The target is a rhodanese-like domain-containing protein from Myxococcia, and the sequence shown may be just one domain of it. The site lies mainly on a helix near the C-terminus, the tail that follows it, and neighbouring loops.

Target sequence: MPQQCDWDISVEDLKALLDRDAKFEFIDVREEGEFAVSNLGAELVPLSTVPERITTLDPDAHIVVHCKSGGRSAHAVKIMRAHGFMNTWNVQGGMIAWIDRIDGSLPLG

The binder is a nanobody, starting from this sequence: QVQLQESGGGLVQPGGSLRLSCAASGSISSSDYVGWYRQAPGKQREPVAISLSGGRTEYAEPVKGRFTISRDNAQNKVYLQMNSLKPEDTAVYYCWLLREDTWEESWGQGTQVTVSS

Predicted complex (target, then binder):
């Protein structure tokens, strides 16, 4: 499987988590304009605001982070793990992979 | 890191056509995502046309039926045929590539399209 960082999950893995209503923190690090076009129901935390947001997250939580293509979210995951969030995962390919492989009805923001 | 270079922009009257080209410095796989984005003054960059890994194409609603994306993977080229152009299509148009194997994103420098009577 292609890698964007050391802690990747696939869009198929994310779908499985969502389908079974698994307990995890779901974070979208895109900008508001992108989110408004389409989103997966995650909490919107633009990348520049991640350092502030993590001060109020449980560092033991299962956290899944995505963005448009996986680059911003891979960066966010690296930041979060450096601050002790050791169960934090990046969604490879982000919204693009999701639209391509999971739900092609969503418009791309 | 693949380098992308656009060409084909310019000034055109409403109702006219333009064909944008994008040359990639490396190979483009059929699995890669390619596309075109645009940015009008004072607005956020927005997707215009995307060719997905399975060959399916997606278009922004304002351009459906008027714009066509195509690619020539053998020549490492991506194209955008723009017909029935309108003043609201005026923007800088950017070629875009997302590598499926590495998920690395590449952007061109942009080409100006101006639609004015």
């Amino acid at each position: 499987m292609p890698q964007q960082c050391d802690w990747d999950i696939s869009v198929e893995d994310l779908k499985a988590l969502l389908d079974r209503d698994a307990k995890f923190e779901f974070i979208d690090v895109r900008e508001e304009g992108e989110f408004a076009v389409s989103n997966l129901g995650a909490e919107l935390v633009p990348l520049s605001t991640v350092p502030e947001r993590i001060t109020t997250l449980d560092p033991d939580a299962h956290i899944v982070v995505h963005c448009k293509s996986g680059g911003r979210s891979a960066h966010a995951v690296k930041i979060m793990r450096a601050h002790g969030f050791m169960n934090t995962w990046n969604v490879q390919g982000g919204m693009i992979a999701w639209i391509d492989r999971i739900d092609g009805s969503l418009p791309l923001g | 890191q693949v380098q992308l270079q656009e060409s084909g922009g310019g000034l055109v009257q409403p109702g006219g056509s333009l064909r944008l080209s994008c040359a990639a410095s490396g190979s483009i796989s059929s699995s890669d995502y390619v596309g075109w984005y645009r940015q009008a003054p004072g607005k956020q960059r927005e997707p215009v046309a995307i060719s997905l890994s399975g060959g399916r194409t997606e278009y922004a609603e304002p351009v459906k039926g008027r714009f066509t994306i195509s690619r020539d993977n053998a020549q490492n080229k991506v194209y955008l045929q723009m017909n029935s152009l309108k003043p609201e299509d005026t923007a800088v148009y950017y070629c875009w590539l997302l590598r499926e194997d590495t998920w690395e994103e590449s952007w061109g420098q942009g080409t100006q399209v101006t639609v004015s009577s």

Residues are numbered sequentially along each chain, not by an antibody scheme. All structures and outcomes here are computed, so the labels reflect predictions and not measured affinities. Each round makes one or more swaps in the running best, which at first is the starting design.

Binder Y33, in CDR1, rests against target I96 and D100 and hydrogen-bonds to D100. What does Y33F do?

Prediction: The modelled interaction gets much weaker, and the nanobody cannot be placed reliably. Phenylalanine keeps the ring but lacks the hydroxyl, which suggests that the hydrogen bond matters.

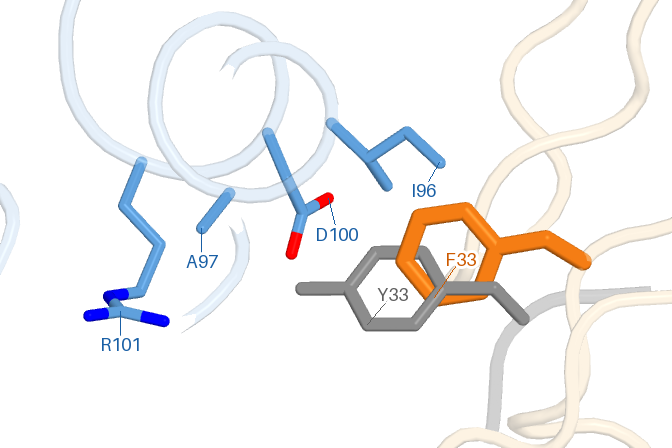
Y33F beside target I96, A97, D100 and R101, with the old side chain gray, the new one orange and target residues blue. Here and below, any dashes link polar atoms that lie close in one sampled model; the discussion ignores those that don't recur across predictions.

In CDR2, binder L52 lies against target D100. How does L52R fare?

Prediction: It ranks far lower, with no dependable binding arrangement. Arginine could in principle pair with aspartate, but a long, charged side chain may fit poorly where a nonpolar one sat.

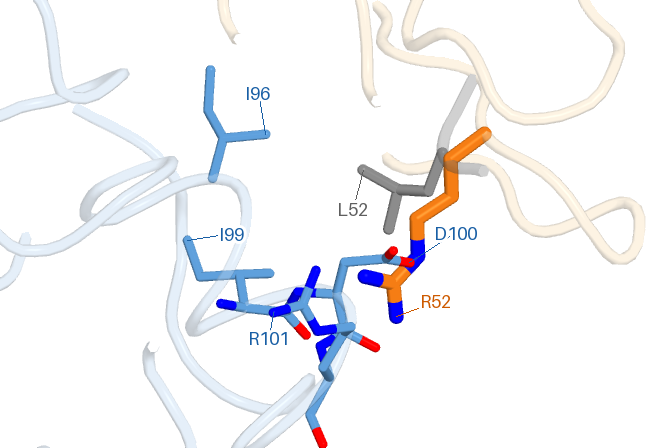
L52R laid onto the earlier design's pose, with target I96, I99, D100 and R101.

Binder E100, in CDR3, only grazes target P2 and R101. What follows from E100F?

Prediction: The predicted effect is strongly negative, and the placement becomes uncertain. Such faint contacts do not explain so large a change.

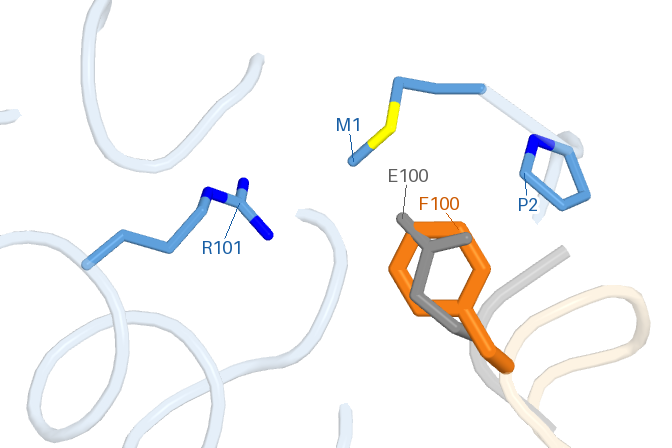
E100F near target M1, P2 and R101.

What about L52N, which puts an amide in place of the binder leucine touching target D100?

Prediction: This variant is expected to be a much weaker binder, and no trustworthy complex emerges. Asparagine is close to leucine in size, so the loss of nonpolar surface is a plausible cause.

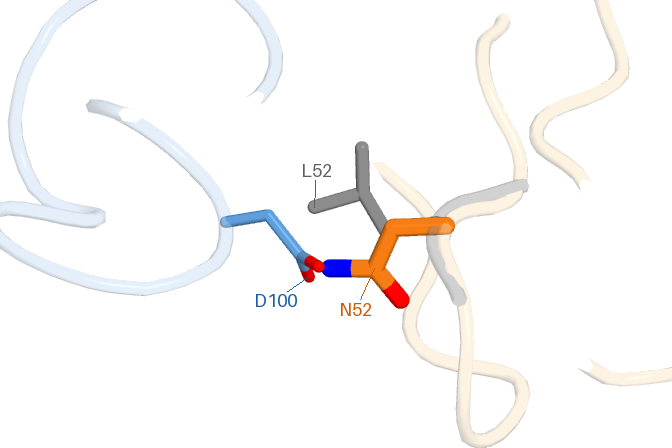
L52N laid onto the earlier design's pose, with target D100.

And if the same leucine, next to target D100, becomes aromatic through L52F?

Prediction: The modelled interaction gets much stronger, and L52F enters the running best. F52 reaches target I99 as well as D100. Elsewhere, binder E58 gains contact with target L108, while binder S53 loses its hydrogen bond to D100. The broader nonpolar face probably covers this part of the helix better.

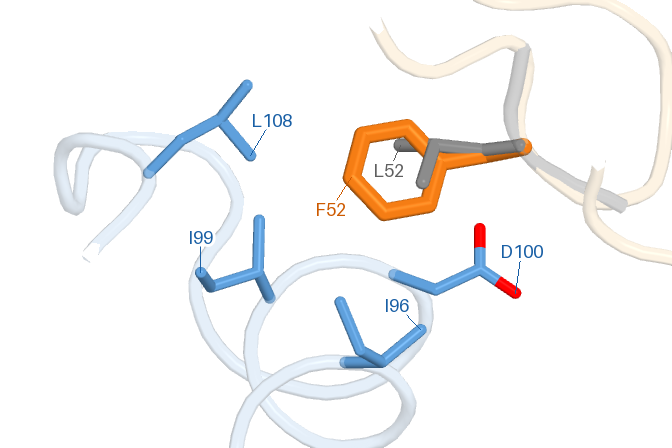
L52F among target I96, I99, D100 and L108.

With F52 in place, binder Y33 still touches target I96 and hydrogen-bonds to D100. What does Y33F do in this setting?

Prediction: It ranks far below the running best and has no reliable placement. The ring at 52 apparently cannot make up for the missing hydroxyl.

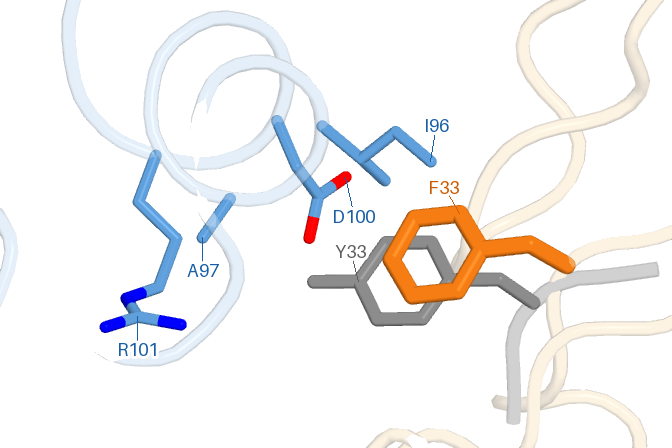
Y33F with target I96, A97, D100 and R101.

Binder E58, in CDR2, now leans on L108 in the target's tail. What is the effect of E58F?

Prediction: The predicted effect is large and negative. F58 touches target P107 and L108, but binder I50 loses its contact with L108. The ring may disturb existing packing, and it cannot hydrogen-bond to the tail's backbone. Touching more residues need not make a better interface.

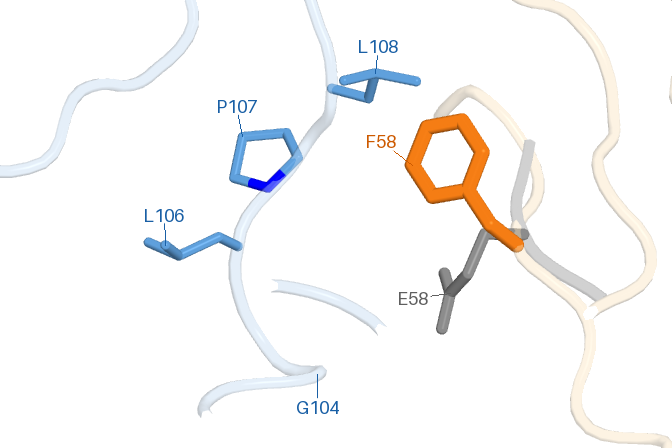
E58F beside target G104, L106, P107 and L108.

Binder R56, also in CDR2, hydrogen-bonds to the backbone of target I99 and forms a salt bridge with D100. How does R56E compare?

Prediction: A much weaker binder is expected, with its position on the target unresolved. Glutamate cannot donate that hydrogen bond, and it likely turns attraction to D100 into repulsion.

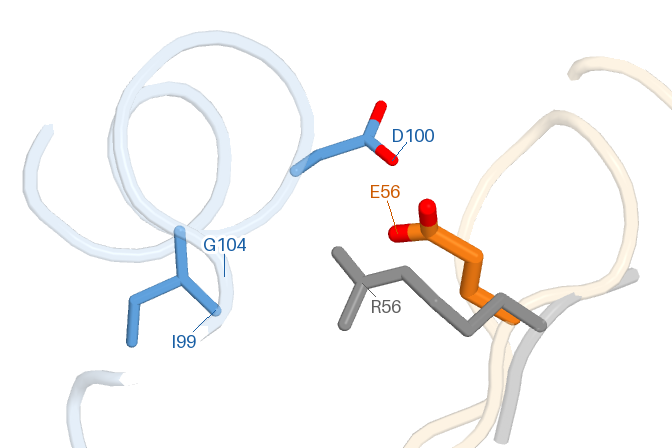
R56E laid onto the earlier design's pose, with target I99, D100 and G104.

Binder Y33 offers a ring to target I96 and a hydrogen bond to D100. Where does Y33N rank?

Prediction: Far lower, without a credible docked arrangement. Asparagine can donate hydrogen bonds, but it is probably too short to stand in for tyrosine, and it gives up the ring.

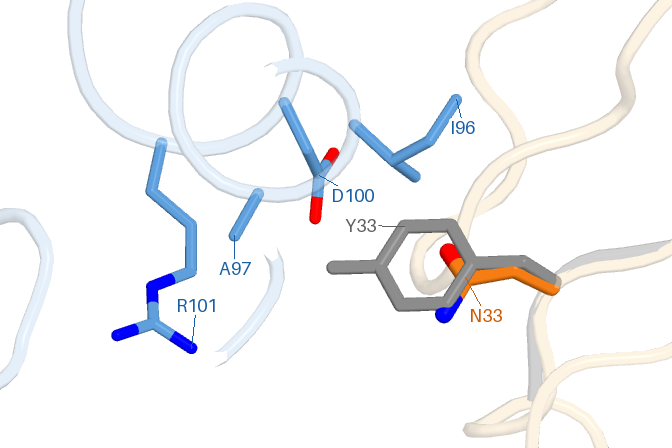
Y33N laid onto the earlier design's pose, with target I96, A97, D100 and R101.

In CDR3, binder L98 nestles against target S69 and I96. What happens with L98F?

Prediction: The modelled interaction weakens sharply, and the complex is no longer well defined. The space here may suit a branched leucine and be too tight for a rigid ring.

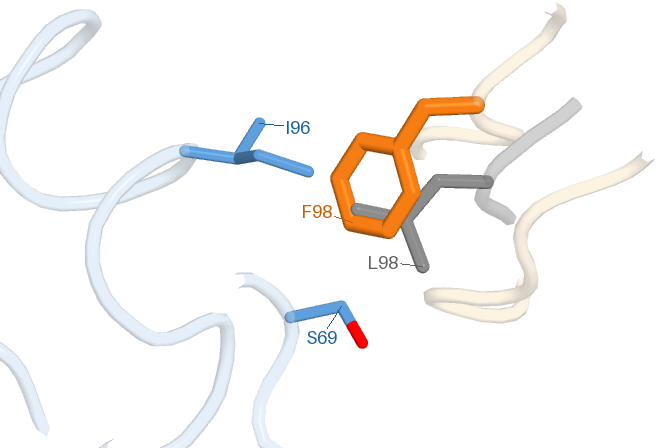
L98F next to target S69 and I96.

Binder Y59, in CDR2, just brushes target L108. What comes of Y59L?

Prediction: The design ranks lower. L59 makes no consistent contact with the target, although losing so marginal a contact hardly explains the drop.

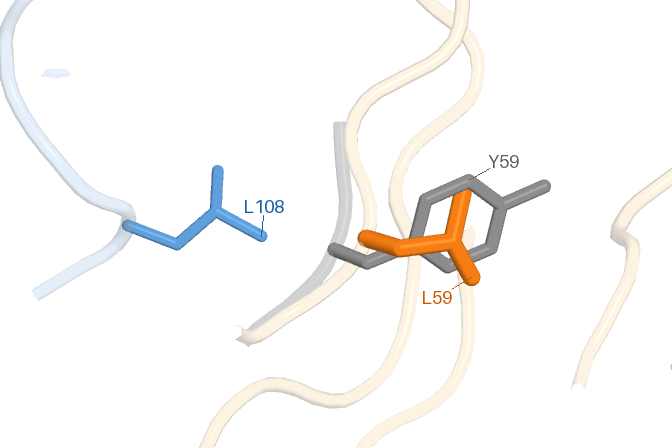
Y59L near target L108.

Binder E58 rests on target L108, and Y59 skims the same residue. How do they fare when changed together as E58K/Y59G?

Prediction: The predicted effect is positive, and both swaps join F52 in the running best. K58 hydrogen-bonds to the backbone of target G104 and L106 and lies along P107 and L108, while G59 still only grazes L108. Lysine can offer an amino group to backbone carbonyls, as neither glutamate nor phenylalanine can. That is a plausible reason, but neither swap is tested alone, so the credit belongs to the pair.

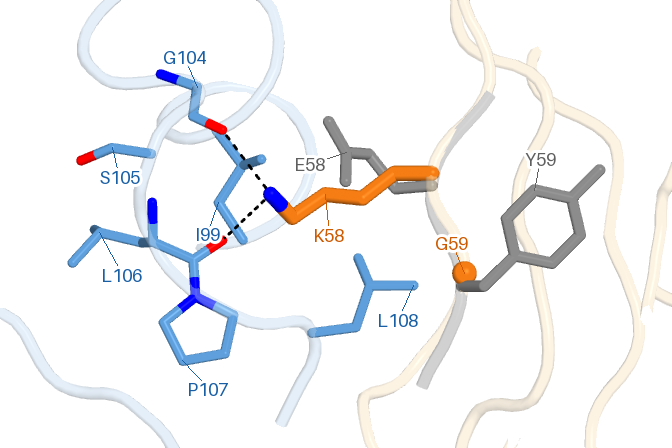
E58K/Y59G with target I99, G104, S105, L106, P107 and L108.

Binder I50, in CDR2, meets target L108, and binder W96, in CDR3, meets target I96. What does I50N/W96R bring?

Prediction: The variant is expected to be a far weaker binder and cannot be docked with confidence. Both swaps put polar groups against nonpolar target side chains, which probably costs packing. Either or both could be responsible.

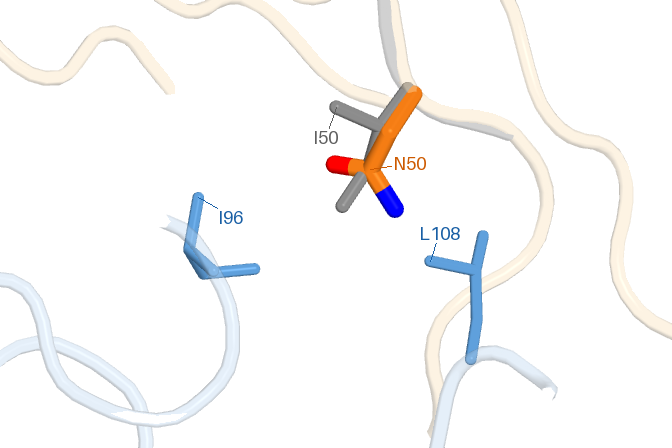
I50N laid onto the earlier design's pose, with target I96 and L108.

Now that K58 and G59 are present, what does Y33N do to the binder tyrosine that touches target I96 and hydrogen-bonds to D100?

Prediction: Once more the modelled interaction gets much weaker, and the placement is uncertain. The added hydrogen bonds to the tail do not seem to replace what tyrosine supplies at the helix.

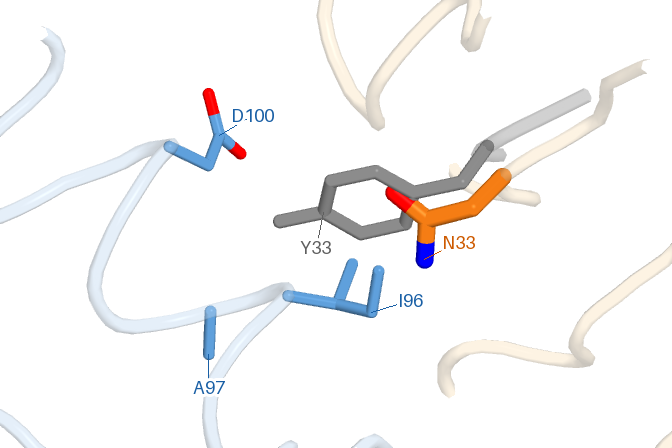
Y33N beside target I96, A97 and D100.

Binder E105, in CDR3, forms a salt bridge with target K68 and a hydrogen bond with S69. What is the result of E105S?

Prediction: It ranks far lower. S105 has no lasting contact with the target, and binder framework residue Y37 loses its hydrogen bond to K68 too. Serine is short and neutral, and the glutamate may have held K68 in position for both partners.

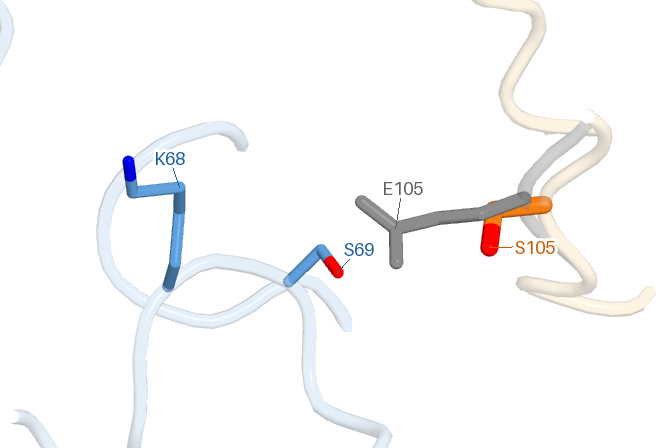
E105S with target K68 and S69.

Binder F52 covers target I99 and D100. How does F52A turn out?

Prediction: The predicted effect is strongly negative, leaving no convincing complex. Alanine is nonpolar but tiny. Taken with the arginine and asparagine variants, this suggests that the position needs both bulk and nonpolar character.

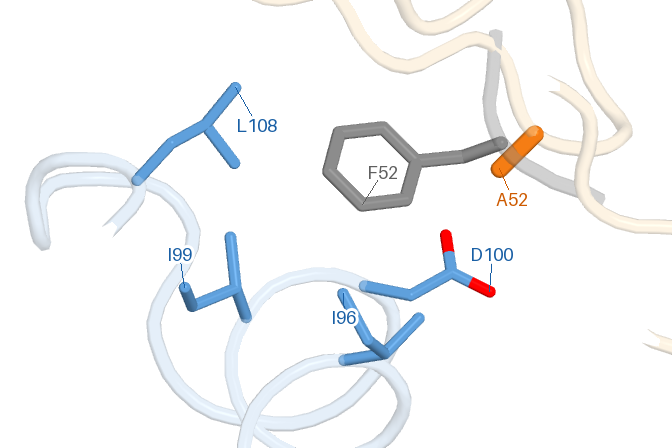
F52A laid onto the earlier design's pose, with target I96, I99, D100 and L108.

The best design overall carries L52F/E58K/Y59G. It ranks far above the starting design, and its interface is predicted with confidence.

Final sequence: QVQLQESGGGLVQPGGSLRLSCAASGSISSSDYVGWYRQAPGKQREPVAISFSGGRTKGAEPVKGRFTISRDNAQNKVYLQMNSLKPEDTAVYYCWLLREDTWEESWGQGTQVTVSS

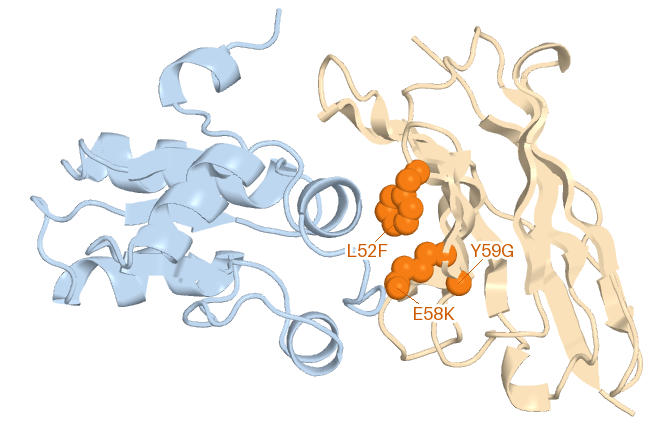
The whole final complex, with the target pale blue, the binder pale orange and the side chains that differ from the start as orange spheres.

So what does this target want from a binder? At the helix bearing target I96, I99 and D100, the predictions favor nonpolar cover combined with polar partners for the aspartate. On the binder, that means tyrosine at 33, with both ring and hydroxyl, a large nonpolar side chain at 52, where phenylalanine does best of those tried, and positively charged arginine at 56. Binder W96 and L98 also lie against target I96, and the untested W103 touches target Q92, G93 and A97.

Along the target's tail, the predictions favor keeping binder P47 and I50 against L108, with lysine at 58 reaching the backbone, a gain seen only alongside glycine at 59. At target K68 and S69, they favor glutamate at binder 105, with binder Y37 also bonding to K68.

They disfavor removing the hydroxyl or ring at binder 33, a small or polar residue at 52, a negative charge at 56, serine at 105, leucine at 59, and polar replacements at 50 and 96 together. Nor is aromatic bulk a general remedy: phenylalanine is predicted to help at binder 52, but to hurt at 58, 98 and 100.